The target is the Sigma 54 modulation protein / S30EA ribosomal protein from Tepidiphilus.

Target sequence: MKLELVCEGQTCHEIDKEELANRFSGAIRRFRDRVTWARVKLVDVRDETGAWAKRCVVQMRLRQRPQVVFAVTERVAQLAVERAVKRVQRVLERRFARPQTMPLPA

Starting nanobody, numbered sequentially along the chain: EVQLVESGGGLVQPGGSLTLSCAASGFTFSDSVMAWYRQAPGKKRELVAYILSSGFIFYMDSVKGRFTISRDNAKNSVYLQMNSLRAEDTAVYYCAKLASRGTDNPAASRDYWGQGTLVTVSS

Predicted structure:
């Protein structure tokens, strides 16, 4: 699995790229044989009121499944990242949760 | 209603120290994203530091190593310890509760600001 990190503008100064990579790799680790490539992009954006915000865009290419793309926008970069990491975990568990105690839907 | 009340500002000499306090009410403080901003005369309000509910802390480069942000969830308070103060730190300092999309509380969908406390660093 290959993980690509991209940041632009002032957001680059708010983050530790190595720590960011470790958090996303950790979230993907249980499913690393099913995620072929992932990209995390952090950018400065304007929100609906014209105030600056931080957007974390996540793209994951999956084996034998449609790719996953989503974005999280928060007032500060670290919060956007933390919530994006949690969403990665939820999405991968939903897509690839092992059939143990839950019946498969139709 | 959300209230943020800053205190601890004053006049200090270069190299001196001050501790700013912010008492918060009207929201679930332990879930909040809290920050200190400052505004010097004729300048835009700028971020100084923030602290997440997780305990993660960020400092702007201009204050890193000199300022320390902390929070006390039992007292619903956030603090800014300012050491090695310089003339360039002169500003009105604002406590802020930053908007967060991780709650269902409508009050969490906007930023809230205190009245500000003046810090003057002058020889």
């Amino acid at each position: 699995m290959k993980l690509e990190l991209v940041c632009e503008g002032q957001t680059c100064h708010e983050i530790d790229k190595e720590e960011l990579a470790n958090r996303f790799s950790g979230a993907i680790r249980r499913f690393r044989d099913r995620v072929t490539w992932a990209r995390v992009k952090l950018v400065d954006v304007r929100d609906e009121t014209g105030a600056w915000a931080k957007r974390c865009v996540v793209q994951m290419r999956l084996r034998q499944r449609p790719q996953v793309v989503f974005a999280v926008t928060e007032r500060v970069a670290q919060l956007a990242v933390e919530r994006a990491v949690k969403r990665v975990q939820r999405v991968l568990e939903r897509r690839f949760a092992r059939p143990q105690t839950m019946p498969l839907p139709a | 209603e959300v209230q943020l009340v800053e205190s601890g500002g004053g006049l200090v000499q270069p190299g001196g120290s001050l501790t700013l306090s912010c008492a918060a009410s009207g929201f679930t403080f332990s879930d909040s994203v809290m920050a200190w901003y400052r505004q010097a005369p004729g300048k835009k309000r700028e971020l100084v530091a923030y602290i997440l509910s997780s305990g993660f802390i960020f400092y702007m480069d201009s204050v890193k190593g000199r300022f320390t942000i902390s929070r006390d969830n039992a007292k619903n308070s956030v603090y800014l310890q300012m050491n090695s103060l310089r003339a360039e730190d002169t500003a009105v300092y604002y406590c802020a509760k930053l908007a967060s999309r991780g709650t269902d509380n409508p009050a969490a969908s906007r930023d809230y600001w205190g009245q500000g406390t003046l810090v003057t660093v002058s020889s």

All structures and changes in binding described here are computational predictions, not measurements.

The first mutant changes Tyr50 to Ile in the nanobody's CDR2. The tyrosine lies against target Val76 and Gln78, hydrogen bonding to Glu14 and the Gln78 backbone. There is reason to expect far weaker binding than with the starting design, which remains the running best. No reliable pose emerges, plausibly because isoleucine has neither the ring nor the hydroxyl.

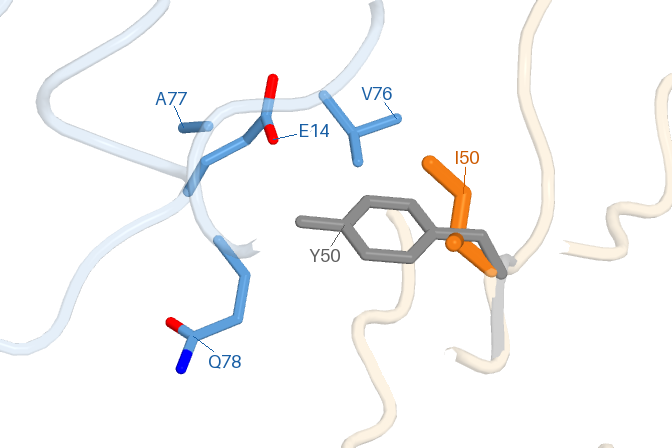
Tyr50 to Ile, overlaid on the earlier pose, with the old side chain gray, the new one orange, and target Glu14, Val76, Ala77 and Gln78 blue. Throughout, dashed lines are the polar contacts of just the one model drawn; only those that persist from model to model count as bonds in the text.

The next mutant combines Tyr50 to Phe with Leu98 to Gly in CDR3, where the leucine grazes target Arg75 and Val76. Modeling suggests that the pair greatly loosens binding versus the running best. The nanobody cannot be placed with confidence. Losing the hydroxyl, losing the leucine or making the loop more flexible could each be responsible.

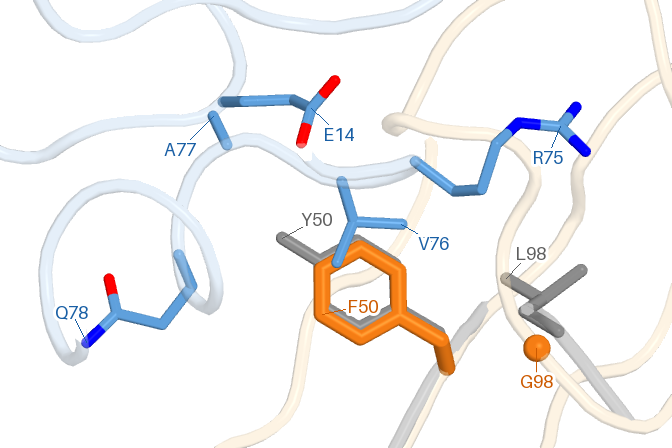
Tyr50 to Phe and Leu98 to Gly, overlaid on the earlier pose near target Glu14, Arg75, Val76 and Gln78.

Consider Phe56 to Tyr, at a CDR2 position resting on target Gln78. Predicted binding hardly changes, and the mutation is set aside. Tyrosine keeps the same contact and its hydroxyl finds no steady partner, while binder Ser100 loses its hydrogen bond to target Arg83.

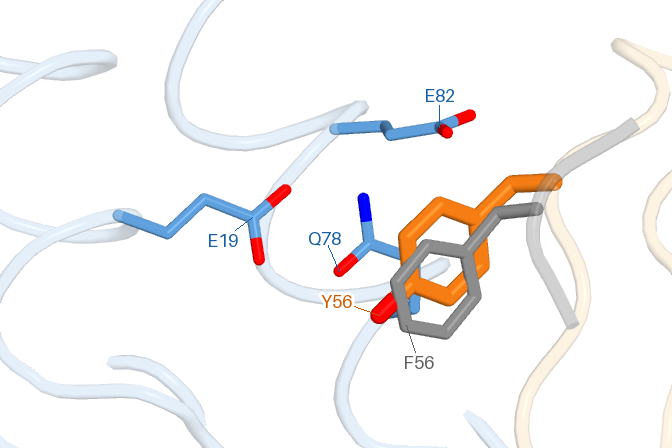
Phe56 to Tyr, with target Glu19, Gln78 and Glu82.

Ala99 to Pro alters a CDR3 residue that only brushes target Glu74 and Arg75. Binding is expected to be neither stronger nor weaker, so alanine stays. Proline settles against target Arg75 and binder Tyr37 gains a hydrogen bond to it, but these extra contacts bring no evident benefit.

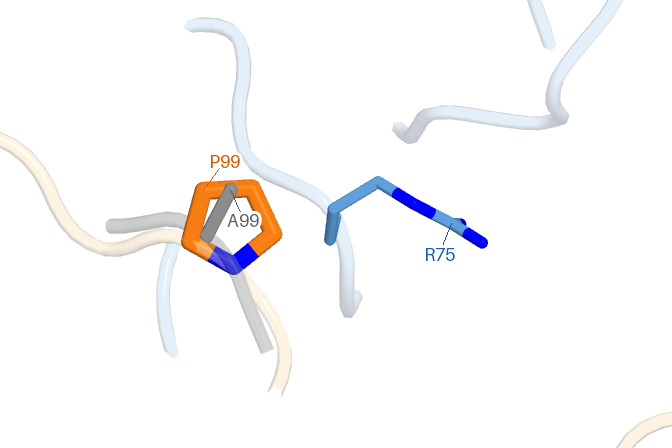
Ala99 to Pro, with target Arg75.

Phe58 to Tyr in CDR2 comes together with Arg101 to Leu in CDR3. The phenylalanine touches target Glu14, while the arginine lies against target Glu74 and bonds to it through its own backbone. The modeled complex suggests tighter binding, and this mutant becomes the running best. Both new residues preserve the old contacts, and Leu101 also covers target Thr73 and Arg75. Leucine may suit the nonpolar parts of these residues while removing a positive charge near Arg75, though neither mutation can be credited alone.

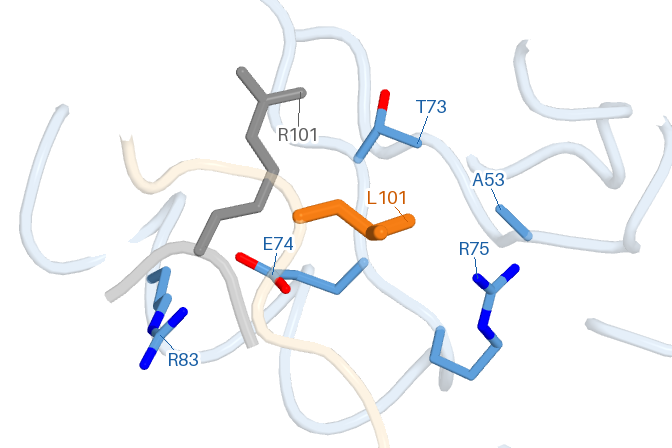
Arg101 to Leu, with target Thr73, Glu74 and Arg75.

Take Tyr50 to Val, which replaces the ring lying on target Val76 and Gln78 and the hydroxyl bonded to Glu14. It is predicted to hurt binding severely. No dependable pose is found, and a short, branched side chain probably cannot span these residues.

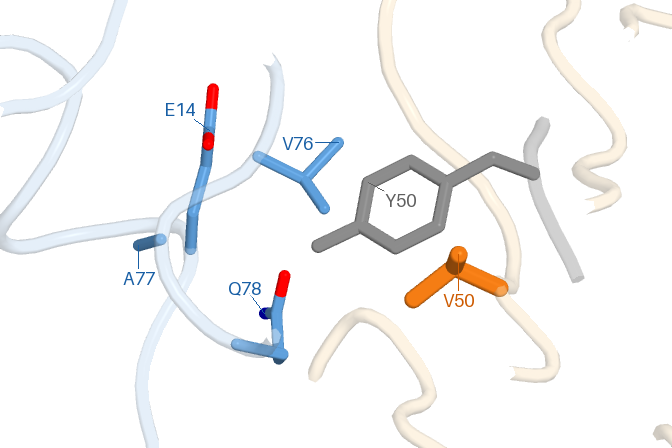
Tyr50 to Val, with target Glu14, Val76, Ala77 and Gln78.

Tyr50 to Thr exchanges the same ring for a small side chain with its own hydroxyl. There is reason to expect much weaker binding than with the running best. The placement is again uncertain, and a hydroxyl so close to the backbone seems no substitute for one at the tip of a ring.

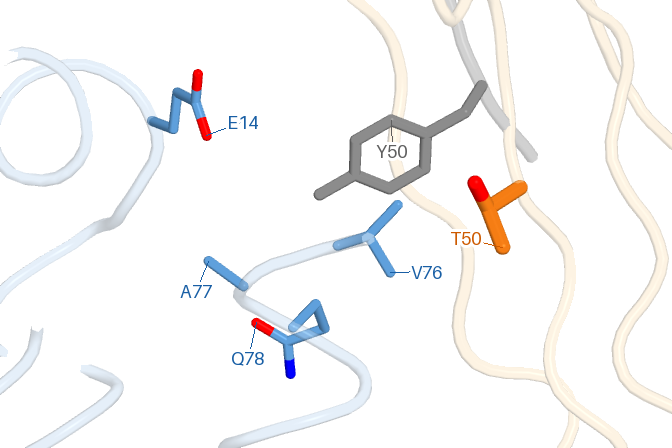
Tyr50 to Thr, with target Glu14, Val76, Ala77 and Gln78.

Leu98 to Lys changes a residue that, in the running best, leans on target Arg75. The model points to far looser binding and offers no trustworthy pose. A likely reason is that lysine trades nonpolar packing for a positive charge beside the target's arginine.

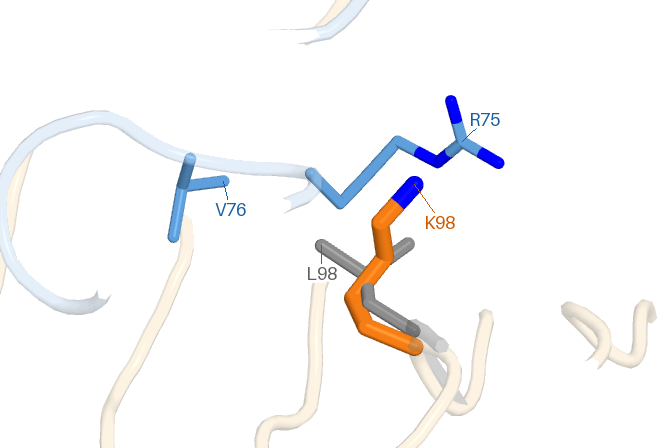
Leu98 to Lys, overlaid on the earlier pose near target Arg75 and Val76.

Now consider Ser109 to Arg, at a CDR3 position with no lasting target contact. It helps predicted binding and joins the running best. Arginine forms a salt bridge with Glu48 in a target loop, apparently supplying both the reach and the complementary charge that serine lacks.

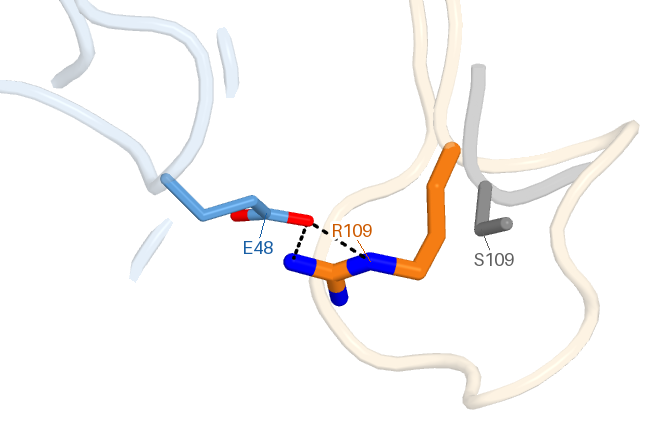
Ser109 to Arg, with target Glu48.

Asp104 to Ser and Arg109 to Ala are made together in CDR3. The aspartate has no steady partner on the target, whereas the arginine pairs with target Glu48. Weaker binding is expected, and neither mutation is kept. Neither new residue holds a target contact, and binder Asp111 no longer nestles against target Arg75. The lost salt bridge is the likeliest cause, given the earlier result with serine at 109, although position 104 may contribute.

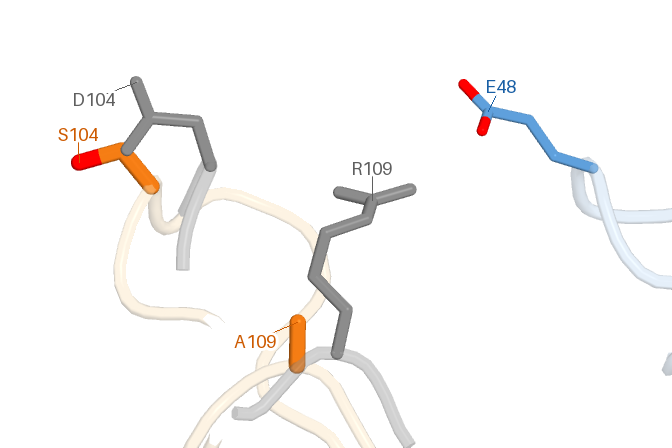
Arg109 to Ala and Asp104 to Ser, with target Glu48.

Leu52 to Phe enlarges a CDR2 side chain seated on Gln78 and Leu79 of a target helix. The modeled complex suggests much looser binding than with the running best. The ring keeps those contacts and adds target Val76 and Glu82, but binder Ser54 loses its hydrogen bond to Glu82. The added bulk may disturb a close fit against the helix.

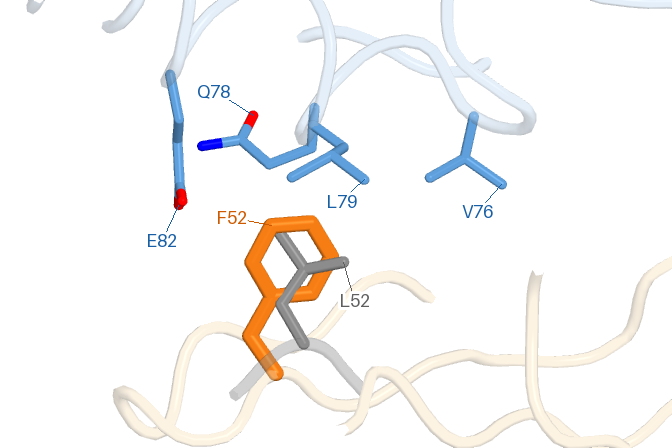
Leu52 to Phe, with target Val76, Gln78, Leu79 and Glu82.

Turn to Phe56 to Ala, which removes the ring resting on target Gln78. It improves computed binding and is carried forward. Alanine makes no steady target contact, so the contacts do not explain the gain. Since phenylalanine and tyrosine fare alike, either ring may impose a cost that outweighs its packing.

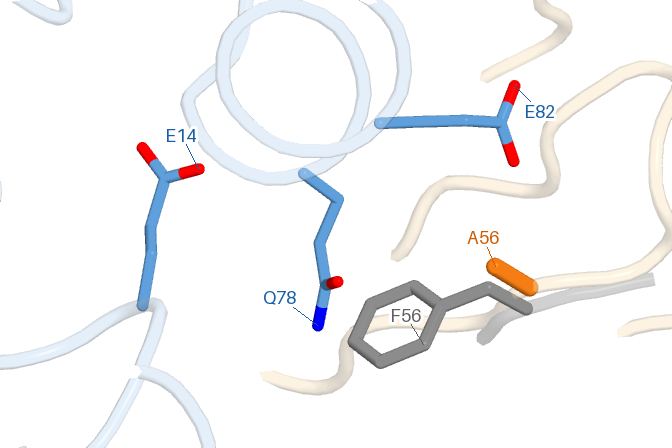
Phe56 to Ala, with target Glu14, Gln78 and Glu82.

Leu101 to Gly removes the side chain covering target Thr73, Glu74 and Arg75. There is reason to expect far weaker binding, so leucine stays. Glycine keeps the backbone hydrogen bond to target Glu74 and adds one to Arg83, but the packing vanishes, as do the links from binder Ser100 to target Arg83 and from binder Arg109 to target Glu48. Leucine probably steadies the surrounding loop as well as burying surface.

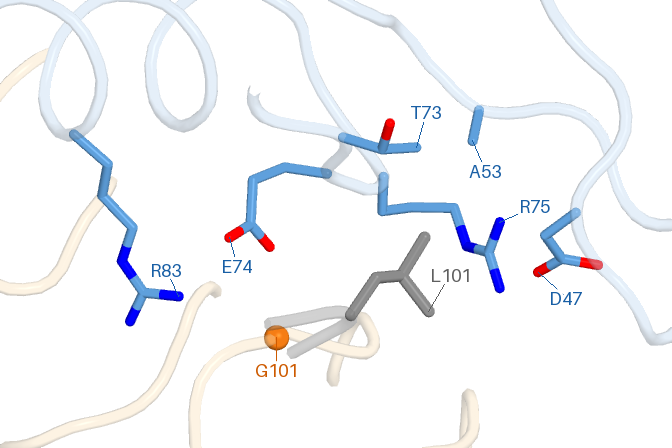
Leu101 to Gly, with target Thr73, Glu74, Arg75 and Arg83.

Leu52 to Gln and Leu101 to Glu replace one leucine on target Gln78 and Leu79 and another on target Thr73 through Arg75. Modeling suggests that binding loosens sharply versus the running best, and no convincing pose results. Polar groups may be costly to bury at either site, and glutamate could repel target Glu74, but the two effects cannot be separated.

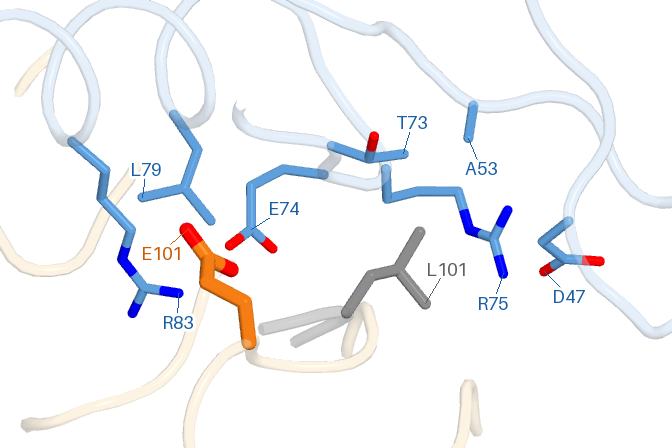
Leu101 to Glu, overlaid on the earlier pose near target Thr73, Glu74 and Arg75.

Next comes Tyr58 to Arg, replacing a ring that lies against target Glu14. It hurts predicted binding and is not retained. Arginine forms a salt bridge with target Glu19 and touches Gln78, while binder Tyr50 loses both its hydrogen bond and its packing with target Glu14. The new ion pair apparently fails to repay that loss.

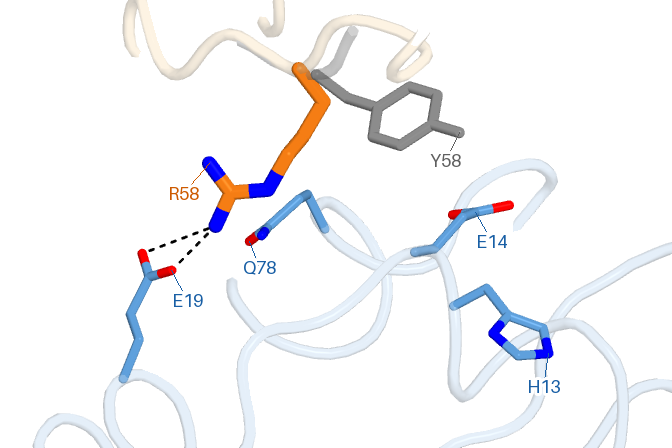
Tyr58 to Arg, with target His13, Glu14, Glu19 and Gln78.

Gly102 to His adds a side chain where CDR3 skims target Thr73 and Glu74. Binding is expected to stay about the same, and the running best keeps glycine. Histidine hydrogen bonds to target Glu74 and lies against it and Arg83, but binder Ser100 loses its bond to that arginine. Gain and loss may cancel.

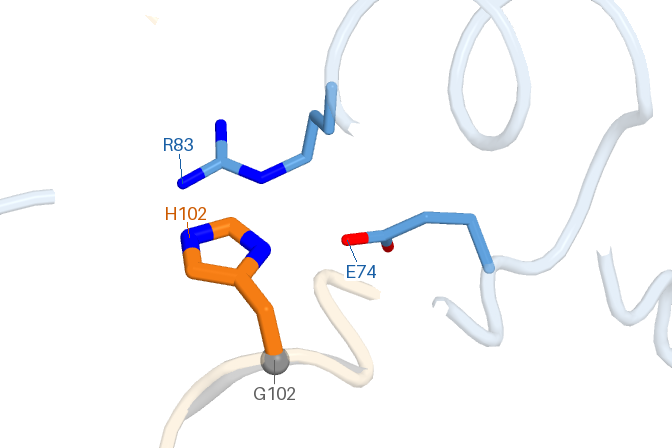
Gly102 to His, with target Glu74 and Arg83.

Leu52 to His is paired with Ala99 to Trp. The leucine sits on target Gln78 and Leu79, and the alanine lightly touches target Glu74 and Arg75. The model suggests far looser binding than with the running best and leaves the pose unresolved. Histidine may fit the helix poorly, as phenylalanine seems to, or tryptophan may be too large for its site.

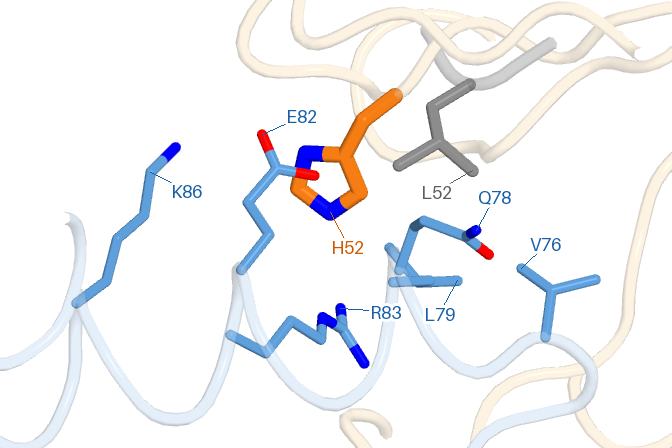
Leu52 to His, with target Val76, Gln78, Leu79 and Glu82.

Consider Tyr58 to Gly with Gly102 to Ser, which removes the ring on target Glu14 and adds a hydroxyl near target Thr73 and Glu74. The pair is predicted to hurt binding and is set aside. Gly58 has no steady target contact, and binder Asp111 loses its packing with target Arg75. Ser102 hydrogen bonds to target Glu74 and Arg83, and binder Asp61 and Lys64 bond to target His13. The missing ring may outweigh these additions, though neither mutation is tested alone.

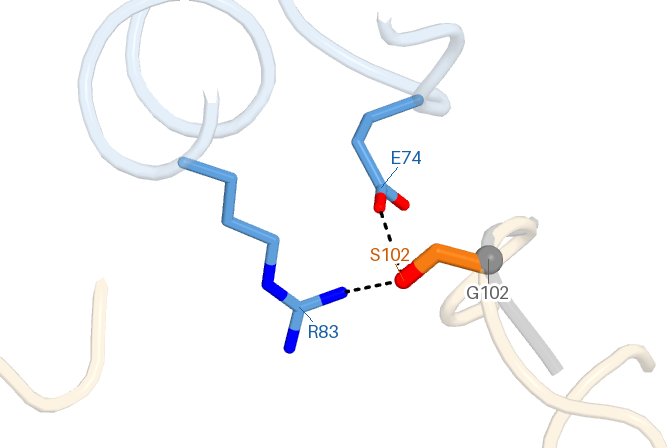
Gly102 to Ser, with target Glu74 and Arg83.

The best design overall carries Phe56 to Ala, Phe58 to Tyr, Arg101 to Leu and Ser109 to Arg. Its interface is modeled with confidence, and it is predicted to bind far better than the starting nanobody.

Final sequence: EVQLVESGGGLVQPGGSLTLSCAASGFTFSDSVMAWYRQAPGKKRELVAYILSSGAIYYMDSVKGRFTISRDNAKNSVYLQMNSLRAEDTAVYYCAKLASLGTDNPAARRDYWGQGTLVTVSS

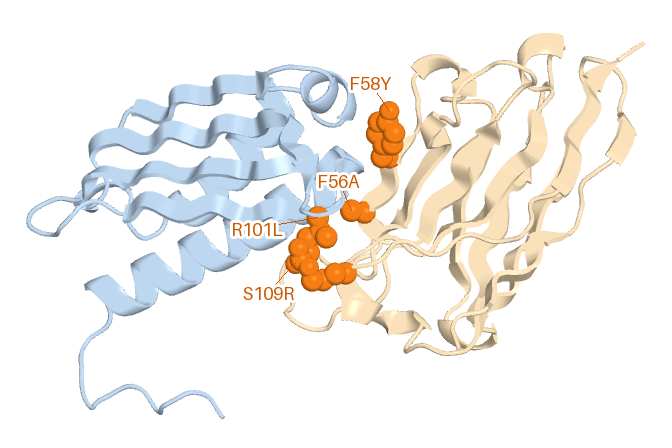
The final complex, with the target pale blue, the binder pale orange, and side chains that differ from the start as orange spheres.

In CDR2, the predictions favor tyrosine at 50 to span target Glu14, Val76 and Gln78, leucine at 52 against target Gln78 and Leu79, an aromatic ring at 58 on target Glu14, and a small residue at 56. Binder Ser54 adds a hydrogen bond to target Glu82. In CDR3, they favor leucines at 98 and 101 over the target's Thr73 to Arg75 stretch, and arginine at 109 to reach target Glu48. Binder Ser100 and Asp111 supply polar links to target Arg83 and Arg75, respectively, although they, like Ser54, are never varied.

The predictions argue against small or aliphatic replacements at 50, added bulk at 52, positive charge at 58 or 98, and glycine at 101. Extra contacts alone are a poor guide on this surface, where those gained at the expense of existing hydrogen bonds leave predicted binding unchanged or weaker.